Designing an antibody against a Kosakonia DUF5615 domain

The target, a DUF5615 domain-containing protein from Kosakonia, presents a strand bearing consecutive arginines flanked by tryptophans, with acidic residues nearby. Arginine combines a charged tip with a long hydrocarbon stem, so a binder must balance charge pairing, nonpolar contact and the cost of displacing water.

Target sequence: MTSNKRWLSFILAEEGTFDALLCKFERAFQQPLICRDDKGRYIARAVCQDFEIQVIDKQDRLSELLCDEHYVLDVIIASDDHFNEAFEARIKALLSDHAIQWTRRRWAPHSLS

Starting antibody Fv: VH: EVQLEQSGAELMKPGASVKISCKATGYTSGFLEIEWIKQRPGHSLEWIGEINLFFGSGYYNEKVKGKVTFTADASSNTAYMQLSSLTSEDSAVYYCARGHFALLYWGQGTTLTVSS VL: DIELTQSPATLSVTPGDSVSLSCRASQSGNSPLHWYQQKSHESPRLLIKYNSKLESGIPSRFSGSGSGTDFTLSINSVETEDFGVYFCQQSQNDILTFGGGTKLDIK

Predicted structure:
């Protein structure tokens, strides 16, 4: 367990189905995504060699608090080896190369709101 | 609550350079990006670019390439925007802003006047 | 790049009127749209996020609607404190775009 987990999050601009989007991500990251129902929202996860990703369905079927209506990609790094501009650029290039569109990206720390 | 405090108004001559600061104070959420926005009198808001306070680097609106340089001091939570080769077109109020994906927190604005 | 066109440029109303402000995107980017209010000599203030979600502390007479390319900010029973300029905003590939603004004036 590391104490400095970081999240690079993208709000995606994709319109198709969740399954169609997951196919794009499996091709882009060359890893299968395992989809699970997380309390009314589908989340698909893949473990890459030195980071993890999760792709979050745009619909939360059980929560009234927020239905974002947009797919989300979270790239989760366990150490600061990838907390840099070069890694961010690498992820953006993967998305662009596989026609995965995003609107905004944000870095978030592991423990702050 | 997060507050963004900007440096004071500037009166500059054409051809000079100016550096505007934006310091984040209060509780910060740990988001590392600050947006810079320009507003000329009677005009809309224009996004200039974004600085990552930790990396000390940023992304610029293509329209301001060569005019604007972002820097940052992570230890003081302060972003800087330098404008070079000032012209009257640079006279505006400059805002820094931040938030998750919508811009929730805005600085008070820094008025730059460039007069011959 | 997305262009956001707001209409009308100016809207003159009497307090108590209900109004709708339009924001049209040049293309459907499936991007969240946000609305800001700017009163004279003040910084912009976030009103509506993600098309329709009211920011904390904003009066319930404000509402947002729309999707795709057509978005609307509605004010039910305008109050004197509501006069100012309203901007819409979207992003695409981390590029932020603001609309030209709609000025809400007293008639």
């Amino acid at each position: 367990m590391t104490s400095n987990k970081r999240w690079l999050s993208f709000i995606l601009a994709e319109e198709g189905t969740f399954d169609a989007l997951l196919c794009k991500f499996e091709r882009a990251f060359q890893q299968p995504l395992i989809c699970r129902d997380d309390k009314g929202r589908y989340i698909a996860r893949a473990v890459c060699q030195d980071f993890e990703i999760q792709v979050i369905d745009k619909q939360d079927r059980l929560s009234e608090l927020l239905c974002d209506e947009h797919y989300v990609l979270d790239v989760i790094i366990a150490s600061d080896d990838h907390f840099n501009e070069a890694f961010e650029a690498r992820i953006k290039a993967l998305l662009s190369d596989h026609a995965i569109q995003w609107t905004r990206r944000r870095w978030a720390p592991h423990s702050l709101s | 609550e997060v507050q963004l405090e900007q440096s004071g108004a500037e009166l500059m001559k054409p051809g000079a350079s100016v550096k505007i600061s934006c310091k984040a104070t209060g509780y910060t959420s740990g988001f590392l990006e600050i947006e810079w926005i320009k507003q000329r009198p009677g005009h809309s808001l224009e996004w200039i670019g974004e600085i990552n306070l930790f990396f000390g680097s940023g992304y610029y609106n293509e329209k301001v390439k060569g005019k604007v340089t972002f820097t940052a001091d992570a230890s003081s939570n302060t972003a800087y925007m330098q404008l070079s080769s000032l012209t009257s077109e640079d006279s505006a109020v400059y805002y820094c802003a931040r938030g998750h994906f919508a811009l929730l927190y805005w600085g008070q604005g820094t008025t730059l006047t460039v007069s011959s | 790049d997305i262009e956001l066109t707001q209409s009308p440029a100016t809207l003159s109303v009497t307090p108590g009127d209900s109004v709708s402000l339009s924001c049209r995107a040049s293309q459907s980017g499936n991007s969240p749209l946000h609305w800001y209010q700017q009163k004279s000599h003040e910084s912009p203030r976030l009103l509506i996020k993600y098309n329709s979600k009211l920011e904390s502390g904003i009066p319930s007479r404000f509402s947002g609607s729309g999707s795709g390319t057509d978005f609307t900010l509605s004010i039910n029973s305008v109050e004197t404190e509501d006069f100012g300029v309203y901007f819409c905003q979207q992003s695409q590939n981390d590029i932020l775009t603001f609309g030209g603004g709609t000025k809400l004036d007293i008639k």

All structures and binding effects here are model predictions, and experiments might show otherwise. Numbering runs sequentially along each chain. Antibody residues are marked VH or VL, and unmarked residues belong to the target. Each trial modifies the parent, the best design so far.

1. What happens with VH Glu33Arg and Glu35Asp in CDR-H1, plus VH Tyr59Arg in CDR-H2? Prediction: Binding is greatly reduced, and the parent stays. Originally, VH Glu33 forms a salt bridge with Arg105, VH Glu35 pairs with Arg104, and VH Tyr59 hydrogen-bonds to Glu88 while lying against Arg105. The variant cannot be placed reliably. Repulsion between the new arginines and the target's is a plausible cause.

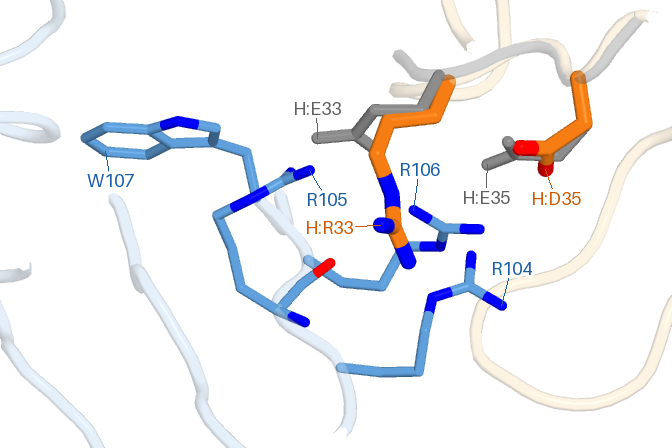
VH Glu33Arg and Glu35Asp, overlaid on the parent's pose near Arg104, Arg105 and Arg106, with old side chains gray, new ones orange and target residues blue. The close-ups each come from a single predicted structure, whose polar contacts are dashed; the discussion ignores those that don't recur across predictions.

2. How does VL Ser91Leu in CDR-L3 fare? Prediction: It is expected to reduce affinity and is dropped. Both side chains touch Arg104, but VL Asp94 loses its hydrogen bond to Trp102. The bulkier leucine may nudge the loop out of position.

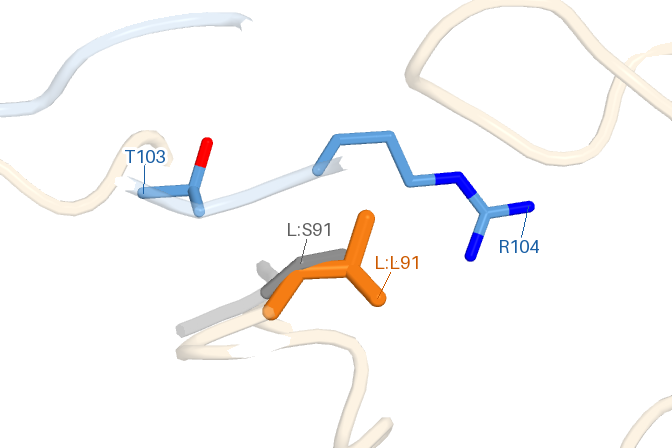
VL Ser91Leu beside Thr103 and Arg104.

3. What follows from VH Phe31Trp in CDR-H1 with VL Asn93Asp and Asp94Thr in CDR-L3? Prediction: Binding is reduced, so none is kept. The tryptophan extends contact beyond Arg106 to Ser9, Trp107 and Ala108. However, VL residue 93 loses its backbone hydrogen bond with Trp102, and threonine gives up VL Asp94's salt bridges to Lys92 and Arg105 and its hydrogen bonds along the strand. These polar losses probably outweigh the added surface.

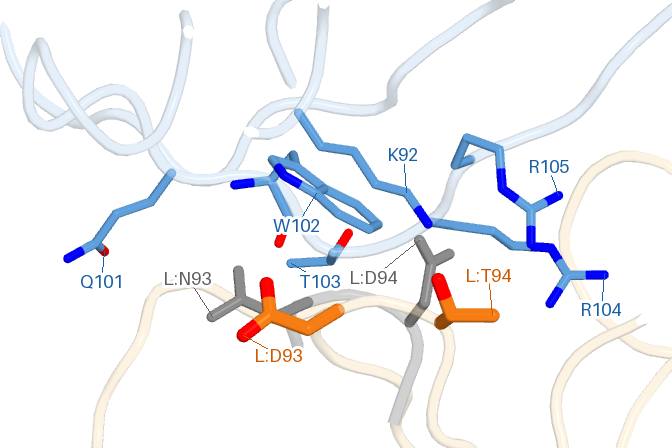
VL Asp94Thr and Asn93Asp near Lys92, Trp102, Thr103 and Arg105.

4. What is the effect of VH Tyr27Trp in CDR-H1 with VH Phe55Ala in CDR-H2? Prediction: The pair is harmful to modelled binding and is discarded. Neither residue at VH 27 makes lasting target contact. VH Phe55 covers Phe83, Asn84, Glu85 and Trp107, whereas alanine reaches only Phe83, and VH Ser57 loses its hydrogen bond to Glu85. Removing the ring is the likelier cause.

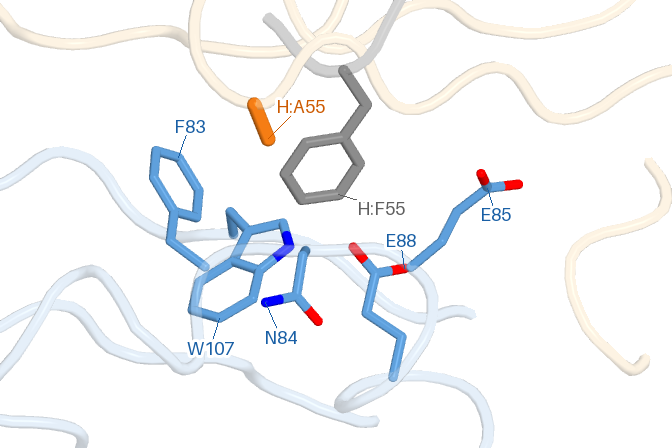
VH Phe55Ala near Phe83, Asn84, Glu85 and Trp107.

5. What does VL Gln92Leu in CDR-L3 do? Prediction: It is expected to enhance affinity, and the variant becomes the parent. Glutamine only grazes Ala13 and the stretch from Gln101 to Thr103, while leucine settles against Gln101. A nonpolar side chain may be cheaper to bury than an amide without a partner. The gain comes despite loss of the salt bridge between VH Glu33 and Arg105.

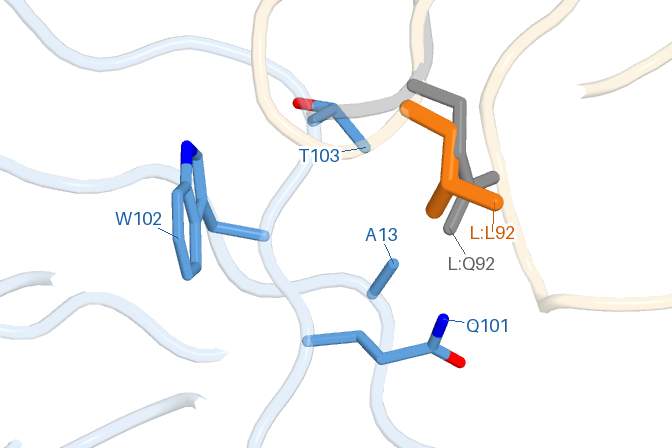
VL Gln92Leu near Ala13, Gln101, Trp102 and Thr103.

6. How do VL Ser31Asp in CDR-L1 and VL Ser91Thr in CDR-L3 affect binding? Prediction: They bring a large predicted loss and are set aside. Aspartate meets Thr103, which VL Ser31 only brushes, while threonine keeps VL Ser91's contact with Arg104 but not Thr103. Hydrogen bonds from VH Tyr59 to Glu88 and VL Ser28 to Glu15 disappear, although VH Glu33 regains its salt bridge. An unpaired charge or crowding by the branched threonine could be responsible.

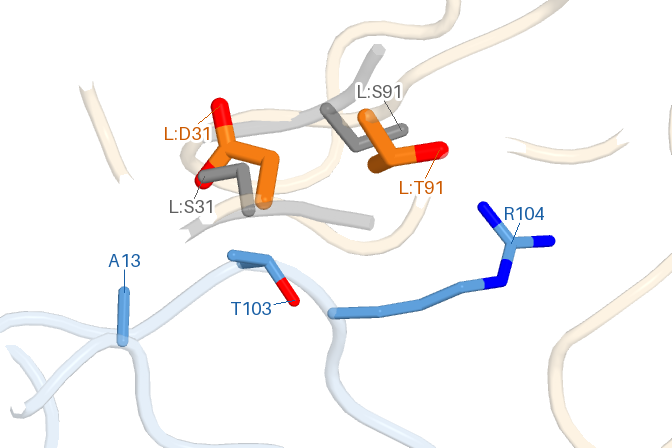
VL Ser91Thr and Ser31Asp near Ala13, Thr103 and Arg104.

7. What comes of VH Phe54His in CDR-H2 with VH Phe101Trp in CDR-H3? Prediction: Binding is essentially unchanged, and the parent stays. Histidine preserves the contact with Phe83. Tryptophan still touches Ile11 and Arg106 and also rests against Ser9, Arg104 and Arg105, but the backbone hydrogen bond to Arg104 is lost. The broader contact brings no evident net benefit.

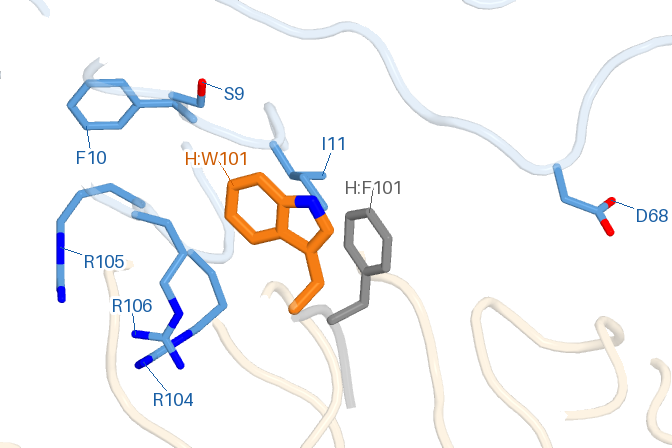
VH Phe101Trp near Ser9, Ile11, Arg104, Arg105 and Arg106.

8. What about VH Glu33Lys in CDR-H1 with VH Phe55Val in CDR-H2? Prediction: Affinity is expected to fall sharply, and both are dropped. In the parent, VH Glu33 lies against Arg106 and VH Phe55 spans the patch from Phe83 to Trp107. The variant has no dependable bound structure. Positive charge beside the arginines and loss of the ring could each contribute, echoing trials 1 and 4.

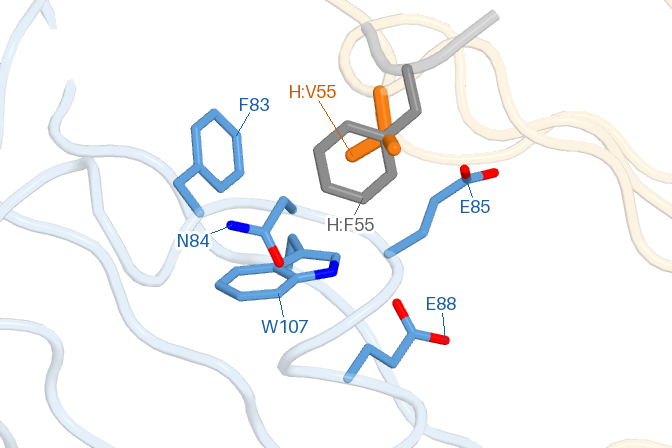
VH Phe55Val, overlaid on the parent's pose near Phe83, Asn84, Glu85 and Trp107.

9. What results from VH Leu32Phe and Glu35Leu in CDR-H1, plus VH His100Asp in CDR-H3? Prediction: Binding is improved, and all are carried forward. Phenylalanine adds Phe83 and His110 to the old leucine's contact with Trp107. VH Leu35 replaces a salt bridge to Arg104 with nonpolar contact. VH Asp100 stays against Arg106, without the earlier backbone hydrogen bond in this model. Aromatic packing and negative charge near Arg106 may offset the lost bridge, but no substitution can be credited alone.

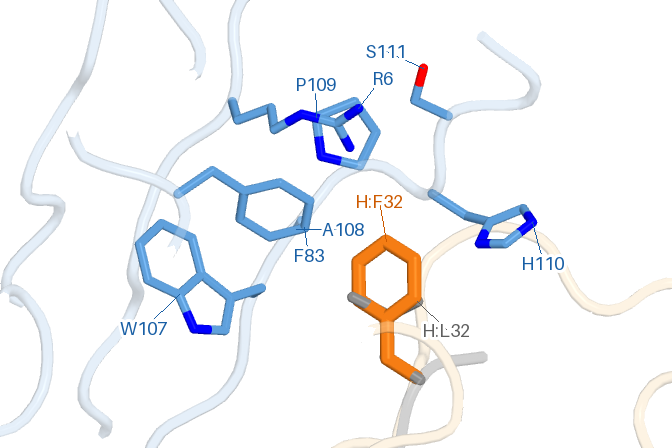
VH Leu32Phe near Phe83, Trp107 and His110.

10. How does the design respond to VH Leu35Phe in CDR-H1 with VL Ser91Gly in CDR-L3? Prediction: The combination is very harmful to computed binding and is not kept. VH residue 35 still meets Arg104, but glycine loses serine's contact there and scarcely reaches Thr103. VH Phe32 parts from Phe83 and Trp107, and VL Asp94 approaches the like-charged Glu88. Extra bulk on one side of Arg104 and less support on the other may shift the interface.

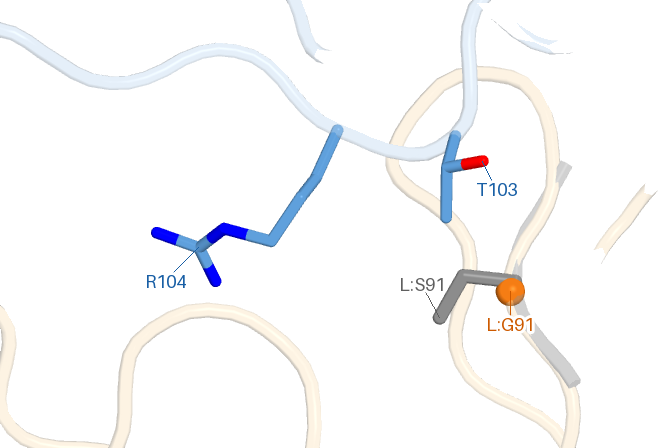
VL Ser91Gly beside Thr103 and Arg104.

11. What changes with VL Tyr50Phe in CDR-L2? Prediction: It is harmless to modelled binding but offers no clear gain, so tyrosine stays. Tyrosine skims Ile11 and His70, while phenylalanine sits more firmly against Ile11. Meanwhile, VL Lys53 loses its salt bridge to Asp68, so the effects may cancel.

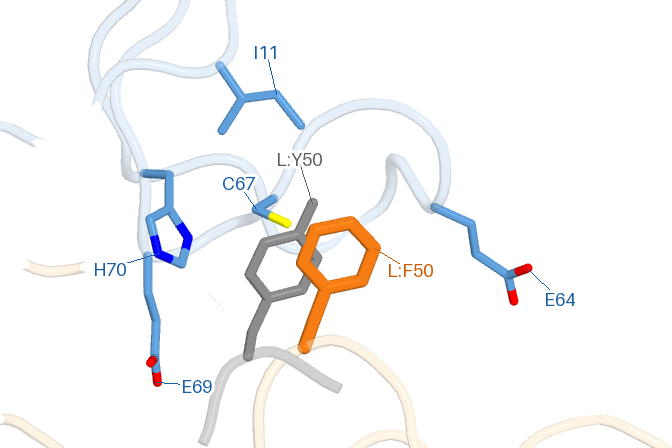
VL Tyr50Phe near Ile11, Glu69 and His70.

12. What happens when VH Phe54His in CDR-H2 accompanies VL Pro32Ile in CDR-L1? Prediction: The result is a predicted gain, and both enter the parent. Histidine keeps Phe83, and isoleucine touches His70 and Thr103 as proline does. VH Glu33 gains a hydrogen bond to the Trp107 backbone, while VL Asn30 loses those to Glu14 and His70. The contacts do not readily explain the gain. Trial 7, where the same histidine belongs to a neutral pair, points toward isoleucine without isolating it.

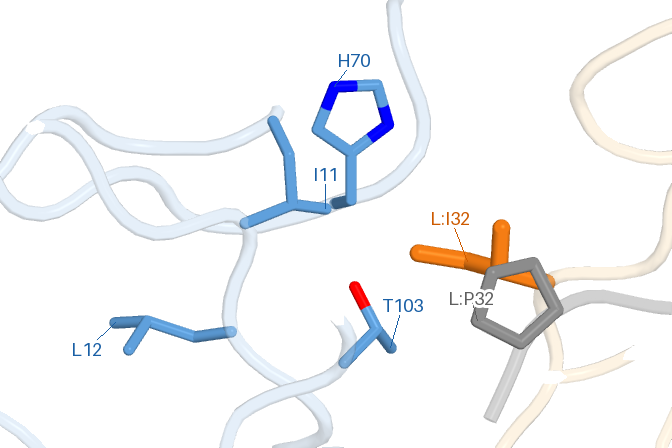
VL Pro32Ile near Ile11, His70 and Thr103.

13. How do VL Asn93Asp and Leu96Pro, both in CDR-L3, fare? Prediction: Binding is greatly reduced, and the parent stays. VL Asn93 hydrogen-bonds to the Trp102 backbone, and VL Leu96 rests against Arg104. No trustworthy complex emerges for the variant. Proline may distort the loop, and aspartate lacks asparagine's side-chain hydrogen-bond donor.

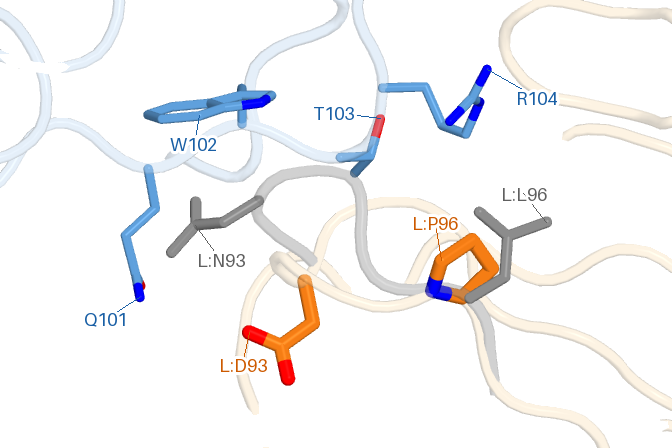
VL Asn93Asp and Leu96Pro, overlaid on the parent's pose near Trp102 and Arg104.

14. What is the effect of VH Phe101Tyr in CDR-H3? Prediction: Binding is about the same, and phenylalanine is retained. Both rings contact Ile11, Arg104, Arg105 and Arg106. The added hydroxyl apparently finds no useful partner.

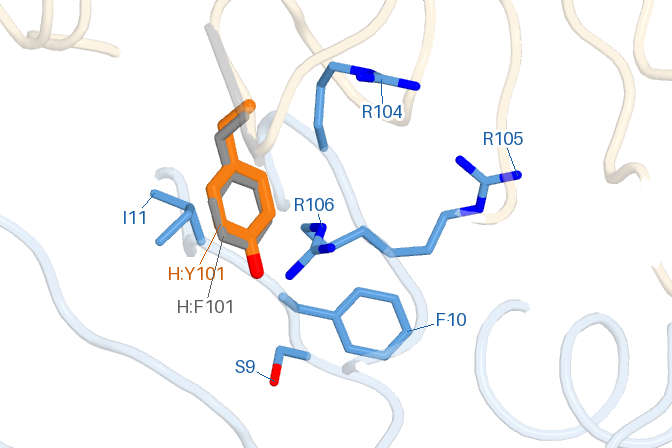
VH Phe101Tyr near Ile11, Arg104, Arg105 and Arg106.

15. What does VL Leu92Ile in CDR-L3 do? Prediction: It is neutral for expected affinity, and leucine remains. Both isomers lie against Gln101, suggesting that nonpolar bulk matters more here than the position of the branch.

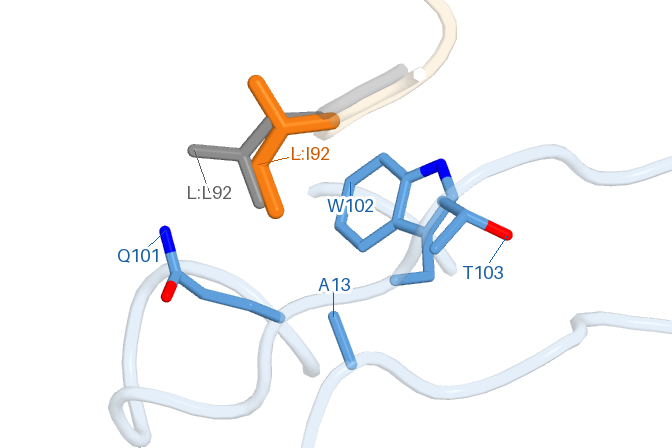
VL Leu92Ile near Gln101, Trp102 and Thr103.

The best design comes from trial 12 and carries VH Leu32Phe, Glu35Leu, Phe54His and His100Asp with VL Pro32Ile and Gln92Leu. Its interface is modelled with confidence, and its predicted binding is far better than the starting antibody's.

Final sequence: VH: EVQLEQSGAELMKPGASVKISCKATGYTSGFFEILWIKQRPGHSLEWIGEINLHFGSGYYNEKVKGKVTFTADASSNTAYMQLSSLTSEDSAVYYCARGDFALLYWGQGTTLTVSS VL: DIELTQSPATLSVTPGDSVSLSCRASQSGNSILHWYQQKSHESPRLLIKYNSKLESGIPSRFSGSGSGTDFTLSINSVETEDFGVYFCQQSLNDILTFGGGTKLDIK

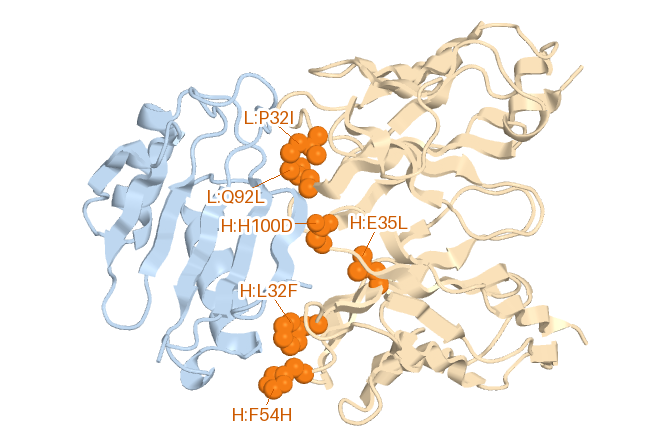
The final complex, with the target pale blue, the antibody pale orange and side chains that differ from the start shown as orange spheres.

The predictions favor a binder that meets the strand from Trp102 to Trp107 with both acidic and nonpolar groups. VH Glu50 pairs with Arg104 and Arg105, and VL Asp94 with Lys92 and Arg105, while VL Asn93 and Asp94 hydrogen-bond to the strand's backbone. VH Glu33 and Asp100 sit against Arg106. Not every arginine contact needs an acid: VH Leu35, VL Leu96 and the small VL Ser91 all flank Arg104.

Aromatic rings at VH 32 and 55 suit the Phe83 and Trp107 patch, and VH 101 accepts phenylalanine, tyrosine and apparently tryptophan. Leucine or isoleucine suits VL 92 beside Gln101, and isoleucine fits VL 32 beside His70 and Thr103.

The models argue against positive charge at VH 33, a smaller side chain at VH 55, phenylalanine at VH 35, replacing VL Ser91, and disturbing VL Asn93, Asp94 or Leu96. Of these warnings, only leucine at VL 91 is tested alone, and the rest are inferred from combined substitutions.